Minibinder design against the acrEF/envCD operon transcriptional regulator

A binder for this site has to cover nonpolar side chains that lie among arginines, lysines and glutamines, and burying a polar group without a partner carries a cost. The surface is mostly helical and belongs to the acrEF/envCD operon transcriptional regulator of the Enterobacter cloacae complex. Every structure and outcome here is a computer prediction, and none is a laboratory measurement.

Target sequence, possibly one domain of the protein: NTINKLESLPPMREMIRDRLILSENDDPLLMLREQFIVALQYIASEPRQYALLQILYHKCEFHDDVISECEIRKRIGLNDDYLRKTLKRCIARNVISSQTNIELALIVFHAFFSGVIKNWLMDSNNFNLYKQAPALVDNILATLNITRVAPVVYDTAS

Starting binder: SAIANSLRLRLVMLVFQYDLYEAAYEVLAASGSDDEDEEIKAELKALMAQVKAEIREVIDELRAILAADPGNATAREVLETADEMDIDSYNN

Co-folded model of the target and the binder:
């Protein structure tokens, strides 16, 4: 079986375009949110990525001398250097606390991202990763110690 | 800058694709393989080469933006991030 070449879903270029038009305000936390969502939705919508992830998790169970599941988890997610730099920007902009332990946040992000993907691979018919991606990402980002100095536009409406 | 932010997202996603393809290739190469696995490995090498070329194009476009507008902080940040992501393996 070659990598599954099933037709159907919009190419990643279109998914990226739609997100970036909406995020021109250069907010690093919003940018991180959109990037995680695109990554999950791309995995959920691209048959090649699904097939590759199945190969990776299946083979690593039987060949742990080649690559561990821990290394796979690091490789599946967004790049650590990018994540680290983005979190530093969030701190510099006072959108998350300067006390944030960035390396711990990276560990939490990778555990969450890979766990969600693995659970989805195990039960993809009962878990709509594409539809749930925004909510999932919002939940993991809520673990950051968010500090926001006004000028949030409408924080007094409640 | 909208163009620089678009290139940032694209670069991040290209690196994500490359890392996944590379991990799959390494697992298949080390695990002993039949004819089907050899076909998949060849396809992965082609995909990696294609993504590597696209990464190079994104880097070149960012450099052109920064050359034309040295004050573009977003383009500078993206290029700095690319250097930290061990981009030399993608440019060679």
């Amino acid at each position: 079986n070659t990598i599954n070449k099933l037709e159907s879903l919009p190419p990643m270029r279109e998914m990226i375009r739609d997100r970036l038009i909406l995020s021109e305000n250069d907010d690093p936390l919003l940018m991180l949110r959109e990037q995680f969502i695109v990554a999950l939705q791309y995995i959920a919508s691209e048959p090649r990525q699904y097939a590759l992830l199945q190969i990776l998790y299946h083979k690593c169970e039987f060949h742990d001398d080649v690559i561990s599941e821990c290394e796979i988890r690091k490789r599946i997610g967004l790049n650590d250097d990018y994540l680290r730099k983005t979190l530093k920007r969030c701190i510099a902009r006072n959108v998350i606390s300067s006390q944030t332990n960035i390396e711990l946040a990276l560990i939490v992000f990778h555990a969450f991202f890979s766990g969600v993907i693995k659970n989805w691979l195990m039960d993809s018919n009962n878990f709509n990763l594409y539809k749930q991606a925004p909510a999932l990402v919002d939940n993991i980002l809520a673990t950051l110690n968010i500090t926001r100095v006004a000028p949030v536009v409408y924080d007094t409406a409640s | 800058s909208a163009i620089a932010n678009s290139l940032r997202l694209r670069l991040v996603m290209l690196v994500f694709q490359y890392d996944l393809y590379e991990a799959a290739y390494e697992v298949l190469a080390a695990s002993g393989s039949d004819d089907e696995d050899e076909e998949i490995k060849a396809e992965l090498k082609a995909l990696m080469a294609q993504v590597k070329a696209e990464i190079r194009e994104v880097i070149d476009e960012l450099r052109a933006i920064l050359a034309a507008d040295p004050g573009n902080a977003t383009a500078r940040e993206v290029l700095e991030t690319a250097d930290e992501m061990d981009i030399d393996s993608y440019n060679n």

The 92-residue binder has three helices and makes most of its contacts through the first. Each design is made from, and compared with, the parent sequence, meaning the best so far, which is initially the starting binder. All substitutions are in the binder, and target residues are always marked as such.

The first design, M13Q+L20F+E36A, scores far below the parent sequence. In helix 1, M13 rests on the target's M12, V38 and A39, whereas glutamine only grazes the target's V38 and Y42. F20 extends the leucine's contact with target L53 to Q49, L52, L56 and I76, and position 36 in helix 2 has no stable contact either way. The pose shifts and Q17 loses its hydrogen bond to target Y42, but no one substitution can be blamed.

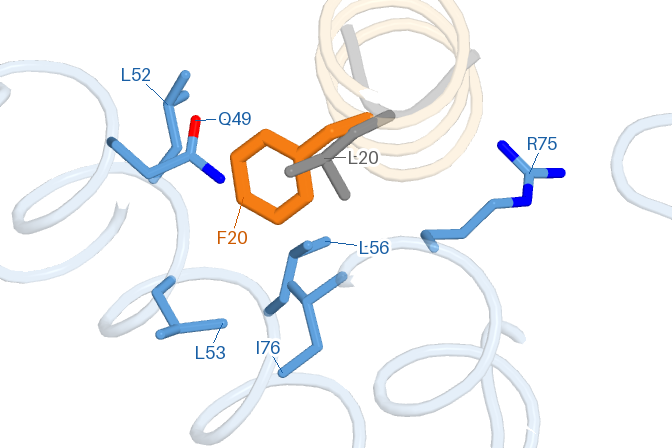
L20F near target Q49, L52, L53, L56 and I76, with the old binder laid onto the new pose, the old side chain gray, the new one orange and target residues blue. Only one of the repeated predictions is pictured each time, with dashes for its possible hydrogen bonds; the discussion ignores those that don't recur across predictions.

V12L+M13Q also comes out far behind in the prediction. L12 keeps the valine's contact with target Y82 and reaches target Q35. Q13 retains the methionine's neighbours and hydrogen bonds to the backbone of target Q35, while Q17 again loses its bond to target Y42. An amide may be a poor exchange for methionine among nonpolar side chains, at least in this background.

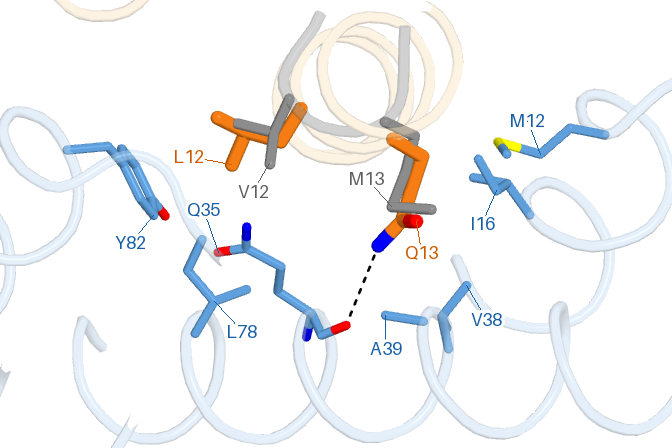
V12L and M13Q with target M12, I16, Q35, V38, A39 and Y82.

S31T+M85L is predicted to be strongly deleterious. At the end of helix 1, threonine adds target V66 to the serine's contact with target H63. In helix 3, leucine gives up the methionine's contact with target N79, and elsewhere A24 leaves target L56. These losses may outweigh the gain, though they look modest for so large a drop.

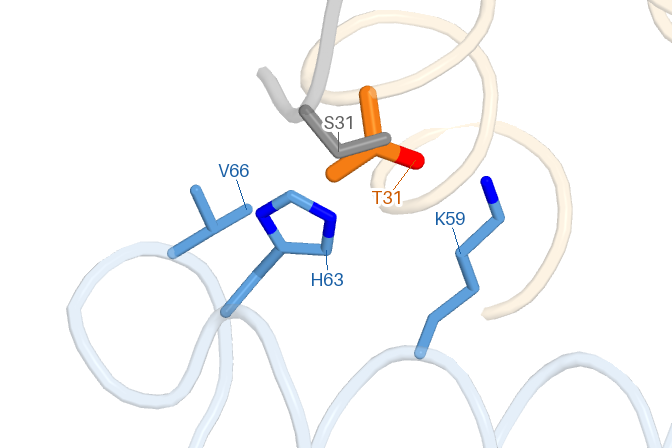
S31T beside target K59, H63 and V66.

A2E+M13Q+L20F is far inferior by the score. The prediction yields no reliable placement of the binder, so contacts cannot explain the result. In the parent sequence A2 lies against target E24, and a glutamate there might be repelled, but that is only a chemical guess.

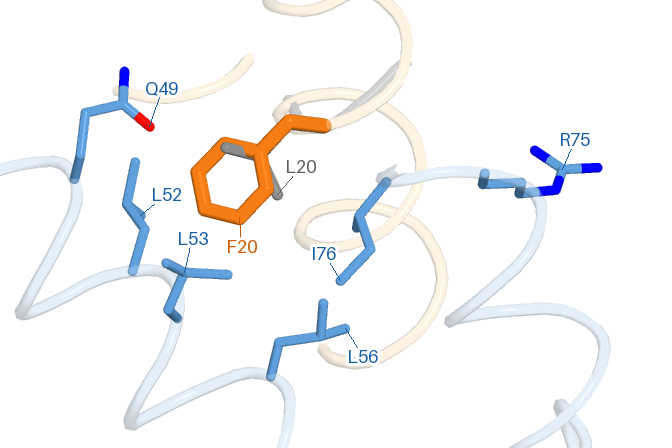
L20F with target Q49, L52, L53, L56, R75 and I76.

V12L+L20F+S31T comes out ahead in the prediction. L12 spans target Q35 and Y82, where valine meets only Y82. F20 spreads from target L53 across Q49, L52, L56 and I76, a largely nonpolar pocket that suits an aromatic ring. T31 adds target K59 and V66 to H63. Fuller packing along helix 1 is the likely benefit, although the credit cannot be divided. Each of these substitutions has already appeared in an inferior design, which shows how much the accompanying changes matter. All three are carried into the new parent sequence.

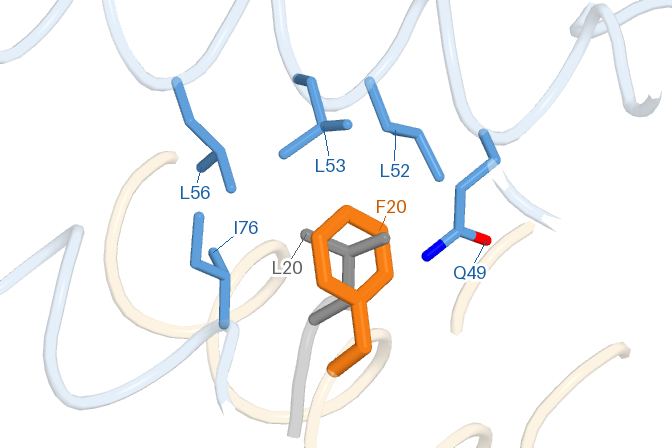
L20F among target Q49, L52, L53, L56 and I76.

With N5K+E84Q, the score falls far below that of the new parent sequence. N5, early in helix 1, hydrogen bonds to the backbone of target N25 and lies against target M31, while lysine touches target D26 instead. In helix 3, Q84 cannot keep the glutamate's salt bridge to target K85. Either lost polar interaction could contribute.

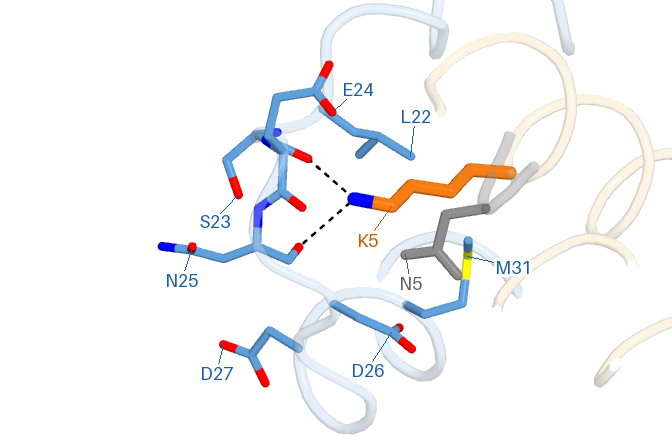
N5K near target N25, D26 and M31.

R10L+E26R is predicted to be beneficial. R10 in helix 1 puts a positive charge close to target R13. Leucine removes that charge, keeps the contacts with target R13 and I16, and adds target M12. Farther along the helix, R26 trades the glutamate's salt bridge with target R75 for a hydrogen bond to the backbone of target V66, bringing like charges together as it does so. Relief of repulsion at position 10 is the simpler explanation, but it is not tested alone. Both substitutions join the parent sequence.

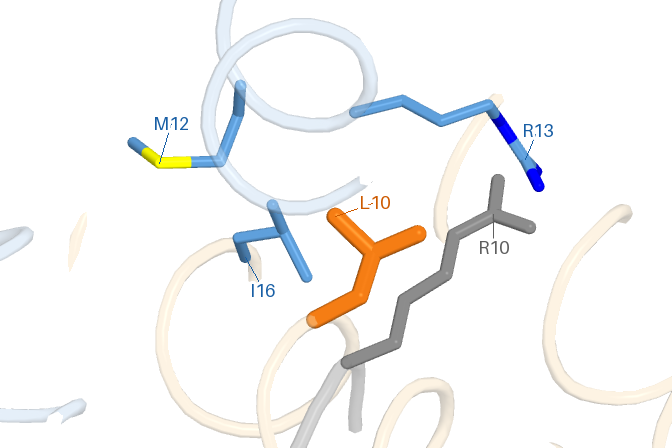
R10L against target M12, R13 and I16.

L7A+F16M+A30V, all in helix 1, scores below the parent sequence. A7 loses the leucine's faint contact with target R13, and V30 meets target V66 just as alanine does. F16 lies on target G77 and N79, whereas methionine lies on target I76 and G77. The flat ring may suit this loop better, although the contacts single out no cause.

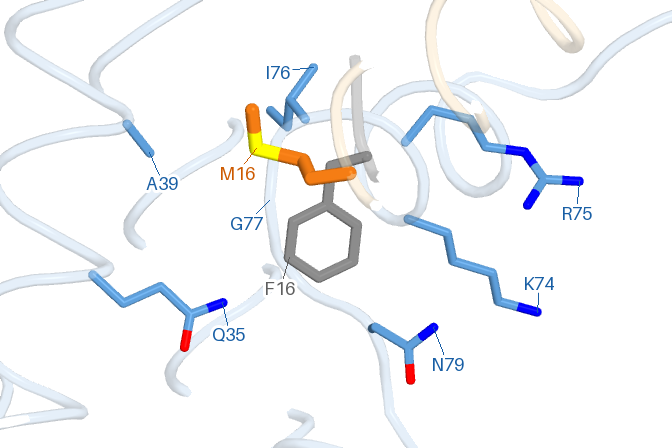
F16M near target I76, G77 and N79.

M13Q+D86K is predicted to be neutral, and the parent sequence stays. Q13 keeps the methionine's contacts with target M12, I16 and V38, loses target A39, and hydrogen bonds to the backbone of target Q35. Position 86, in a loop, has no lasting contact before or after. Glutamine is thus tolerated here despite its earlier showing, perhaps because the larger neighbours now hold the helix in place.

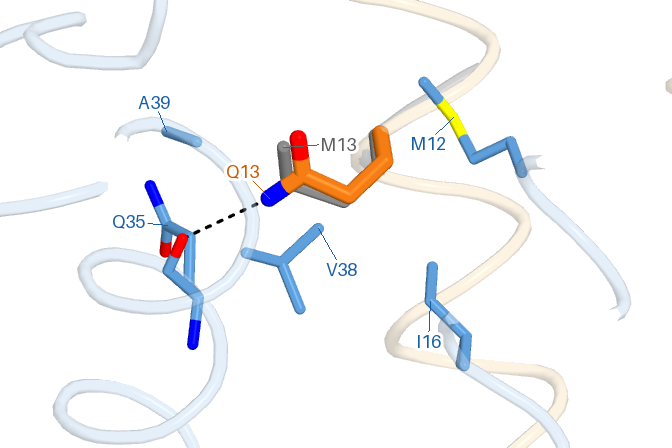
M13Q with target M12, I16, Q35, V38 and A39.

L12V+E54K falls far behind in the prediction. Valine still touches target Q35 and Y82, as leucine does, and in helix 2 the contact at position 54 moves from target P10 to target L9. D19 and F20 both lose their hold on target R75. A shorter side chain at 12 or a positive charge on the face that meets target R13 might unsettle the fit, but the local contacts explain little.

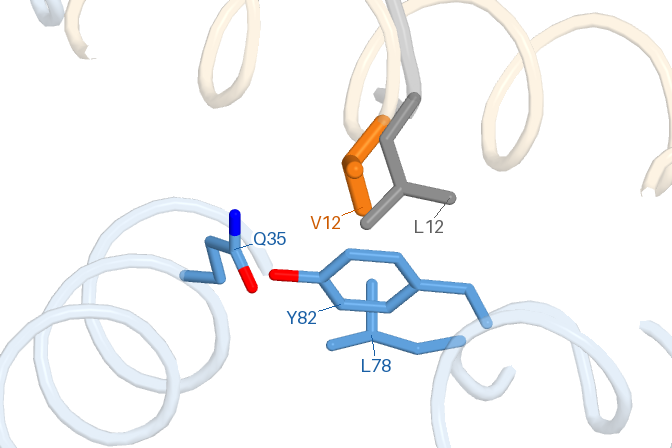
L12V beside target Q35, L78 and Y82.

A2V+M13A+E61R is predicted to be strongly deleterious. Position 2 only skims the target with either side chain. A13 keeps target M12 but cannot reach the target's I16, Q35, V38 and A39 as methionine does, and R61 in helix 2 forfeits the glutamate's salt bridge to target R13. Both the emptied space and the lost charge pair are plausible causes.

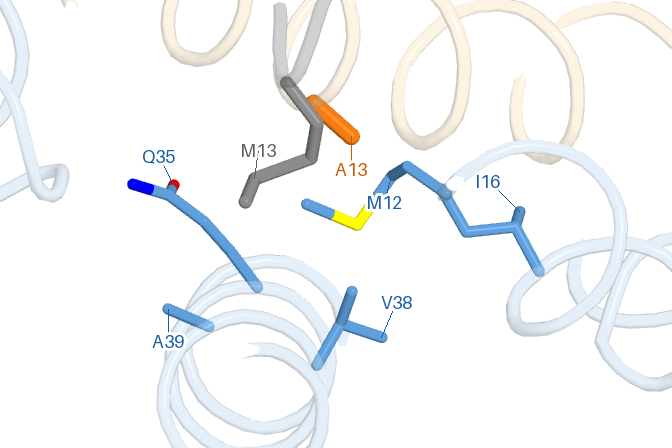
M13A with target M12, I16, Q35, V38 and A39.

The score for L9Y+F20I+E54F is far inferior to that of the parent sequence. Tyrosine in helix 1 keeps target M31 and Q35 but exchanges the leucine's contacts with target I16 and E34 for target L20. I20 no longer reaches target L56, R75 or I76, and F54 moves from target P10 to target K5, L6 and L9. L10 and L12 also lose contacts, suggesting a helix that sits less well as well as a partly vacated pocket.

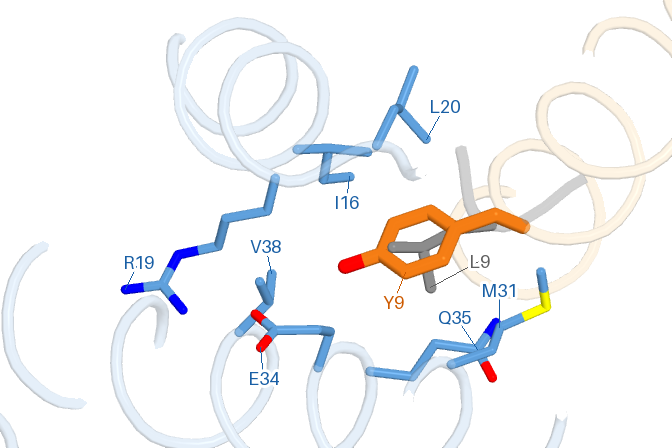
L9Y among target I16, L20, M31, E34 and Q35.

A46E+E54Q comes out level with the parent sequence and is not kept. Position 46 in helix 2 stays clear of the target, and Q54 touches target L9 where glutamate touches target P10. The negative charge at 54 therefore seems dispensable. R26 also loses its hydrogen bond to target V66 without evident cost.

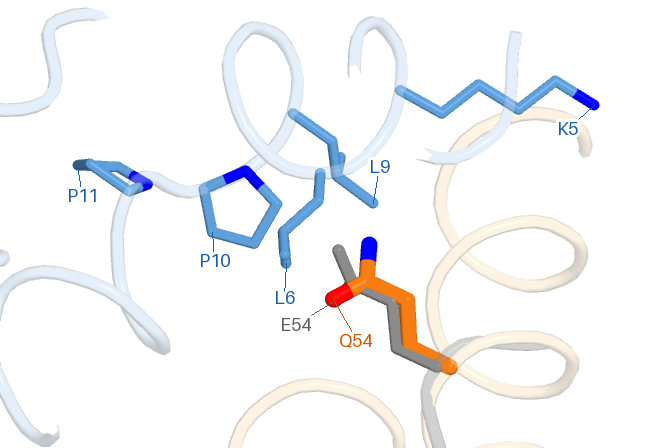
E54Q near target L9 and P10.

K41M+A46E leaves the score about unchanged, and the parent sequence stands. Neither helix 2 position makes a persistent contact with the target, with the old side chains or the new, which probably explains the tolerance.

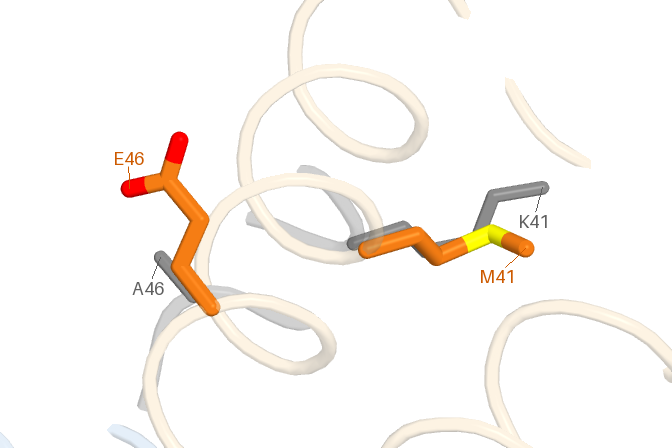
K41M and A46E, with no target residue close enough to be drawn.

A2Q+L9P+I40V comes out behind in the prediction. Q2 settles against target E24, which alanine only brushes, and position 40 in helix 2 remains marginal. P9 keeps target Q35 and gains target L20 but loses the leucine's contacts with target I16, M31 and E34. Proline also lacks the backbone NH that a helix uses for hydrogen bonding, making it the likeliest cause.

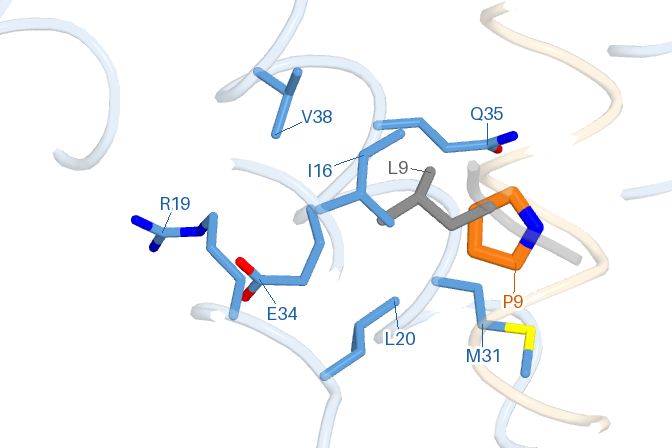
L9P among target I16, L20, M31, E34 and Q35.

A2S+S6Q+M85L is inferior by the score. S6 in helix 1 hydrogen bonds to the backbone of target R19, whereas glutamine only brushes target I16, R17 and L20. Positions 2 and 85 have at most faint contacts before and after. Elsewhere, Q17 switches its hydrogen bond from target Q49 to Y42, and F20 leaves target R75. The decline may reflect this wider rearrangement as much as the bond lost at position 6.

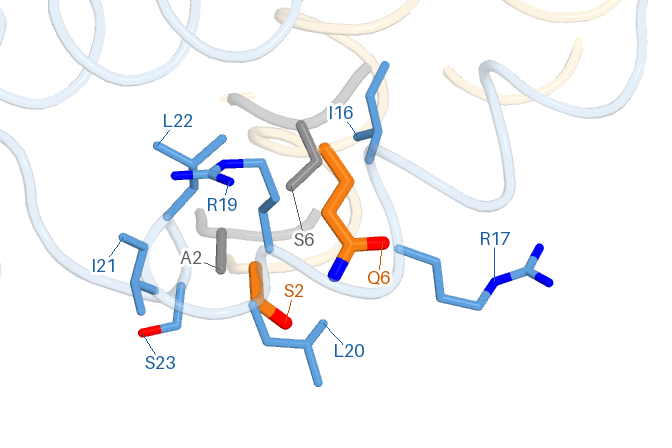
A2S and S6Q near target I16, R17, R19, L20, L22 and S23.

The prediction for S6E+R26A is neutral, so neither substitution is kept. E6 gives up the serine's hydrogen bond to target R19 and lies against target I16. A26 loses the arginine's bond to target V66, along with its like-charge approach to target R75. Meanwhile F16 leaves target N79 for target A39, L78 and F113. Neither hydrogen bond appears essential, though gains may be offsetting losses.

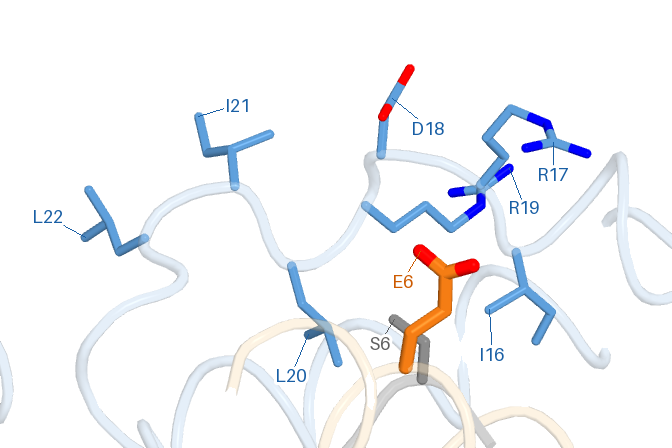
S6E near target I16, R17 and R19.

F20L+E43L scores below the parent sequence. Leucine at 20 retains target L53, L56, R75 and I76 but loses the ring's contacts with target Q49 and L52. In helix 2, L43 replaces a salt bridge to target R48 with a contact to target N4, and nearby L44 and L47 lose their target contacts. Poorer pocket filling and a loosened second helix could both contribute.

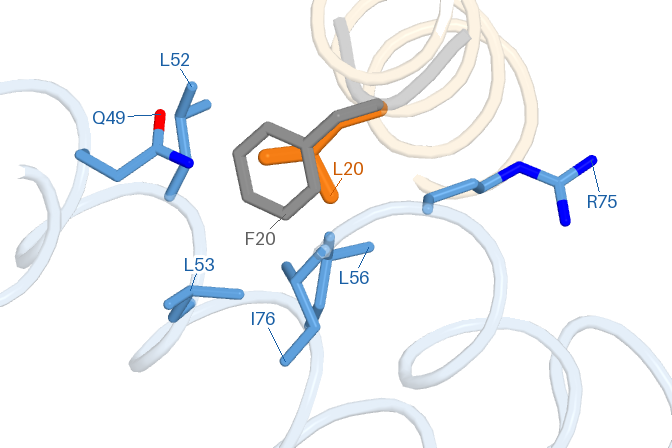
F20L among target Q49, L52, L53, L56, R75 and I76.

The best design overall is the starting binder with R10L+V12L+L20F+E26R+S31T. It scores far above the start, and its interface is predicted with confidence.

Its sequence: SAIANSLRLLLLMLVFQYDFYEAAYRVLAATGSDDEDEEIKAELKALMAQVKAEIREVIDELRAILAADPGNATAREVLETADEMDIDSYNN

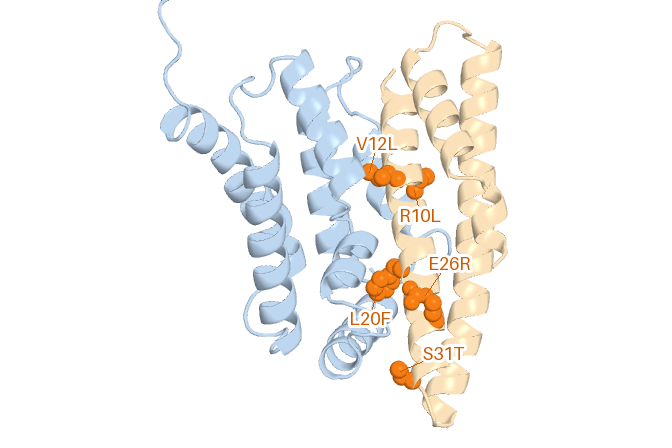
The whole final complex, with the target pale blue, the binder pale orange and side chains that differ from the start shown as orange spheres.

The predictions favor a first helix with a continuous nonpolar face, although each preference comes from substitutions made in groups. They favor leucine at 9 against target I16 and M31, leucine at 10 beside target M12 and R13, and leucine at 12 against target Q35 and Y82. Position 13 appears to need a side chain long enough to reach target V38, with methionine more dependable than glutamine. Phenylalanine is favored at 16, by the target's G77 loop, and at 20, in the pocket formed by target L52, L53, L56 and I76. Threonine at 31 covers target K59 and H63.

Around this face, the predictions favor keeping N5 and the acids E43 and E61, which pair with target R48 and R13. Positions 6, 26, 41, 46 and 86 show some tolerance, as does glutamine at 54. The changes to avoid, on the same computed evidence, are proline or tyrosine at 9, smaller side chains at 12, 13 or 20, and positive charge facing target R13.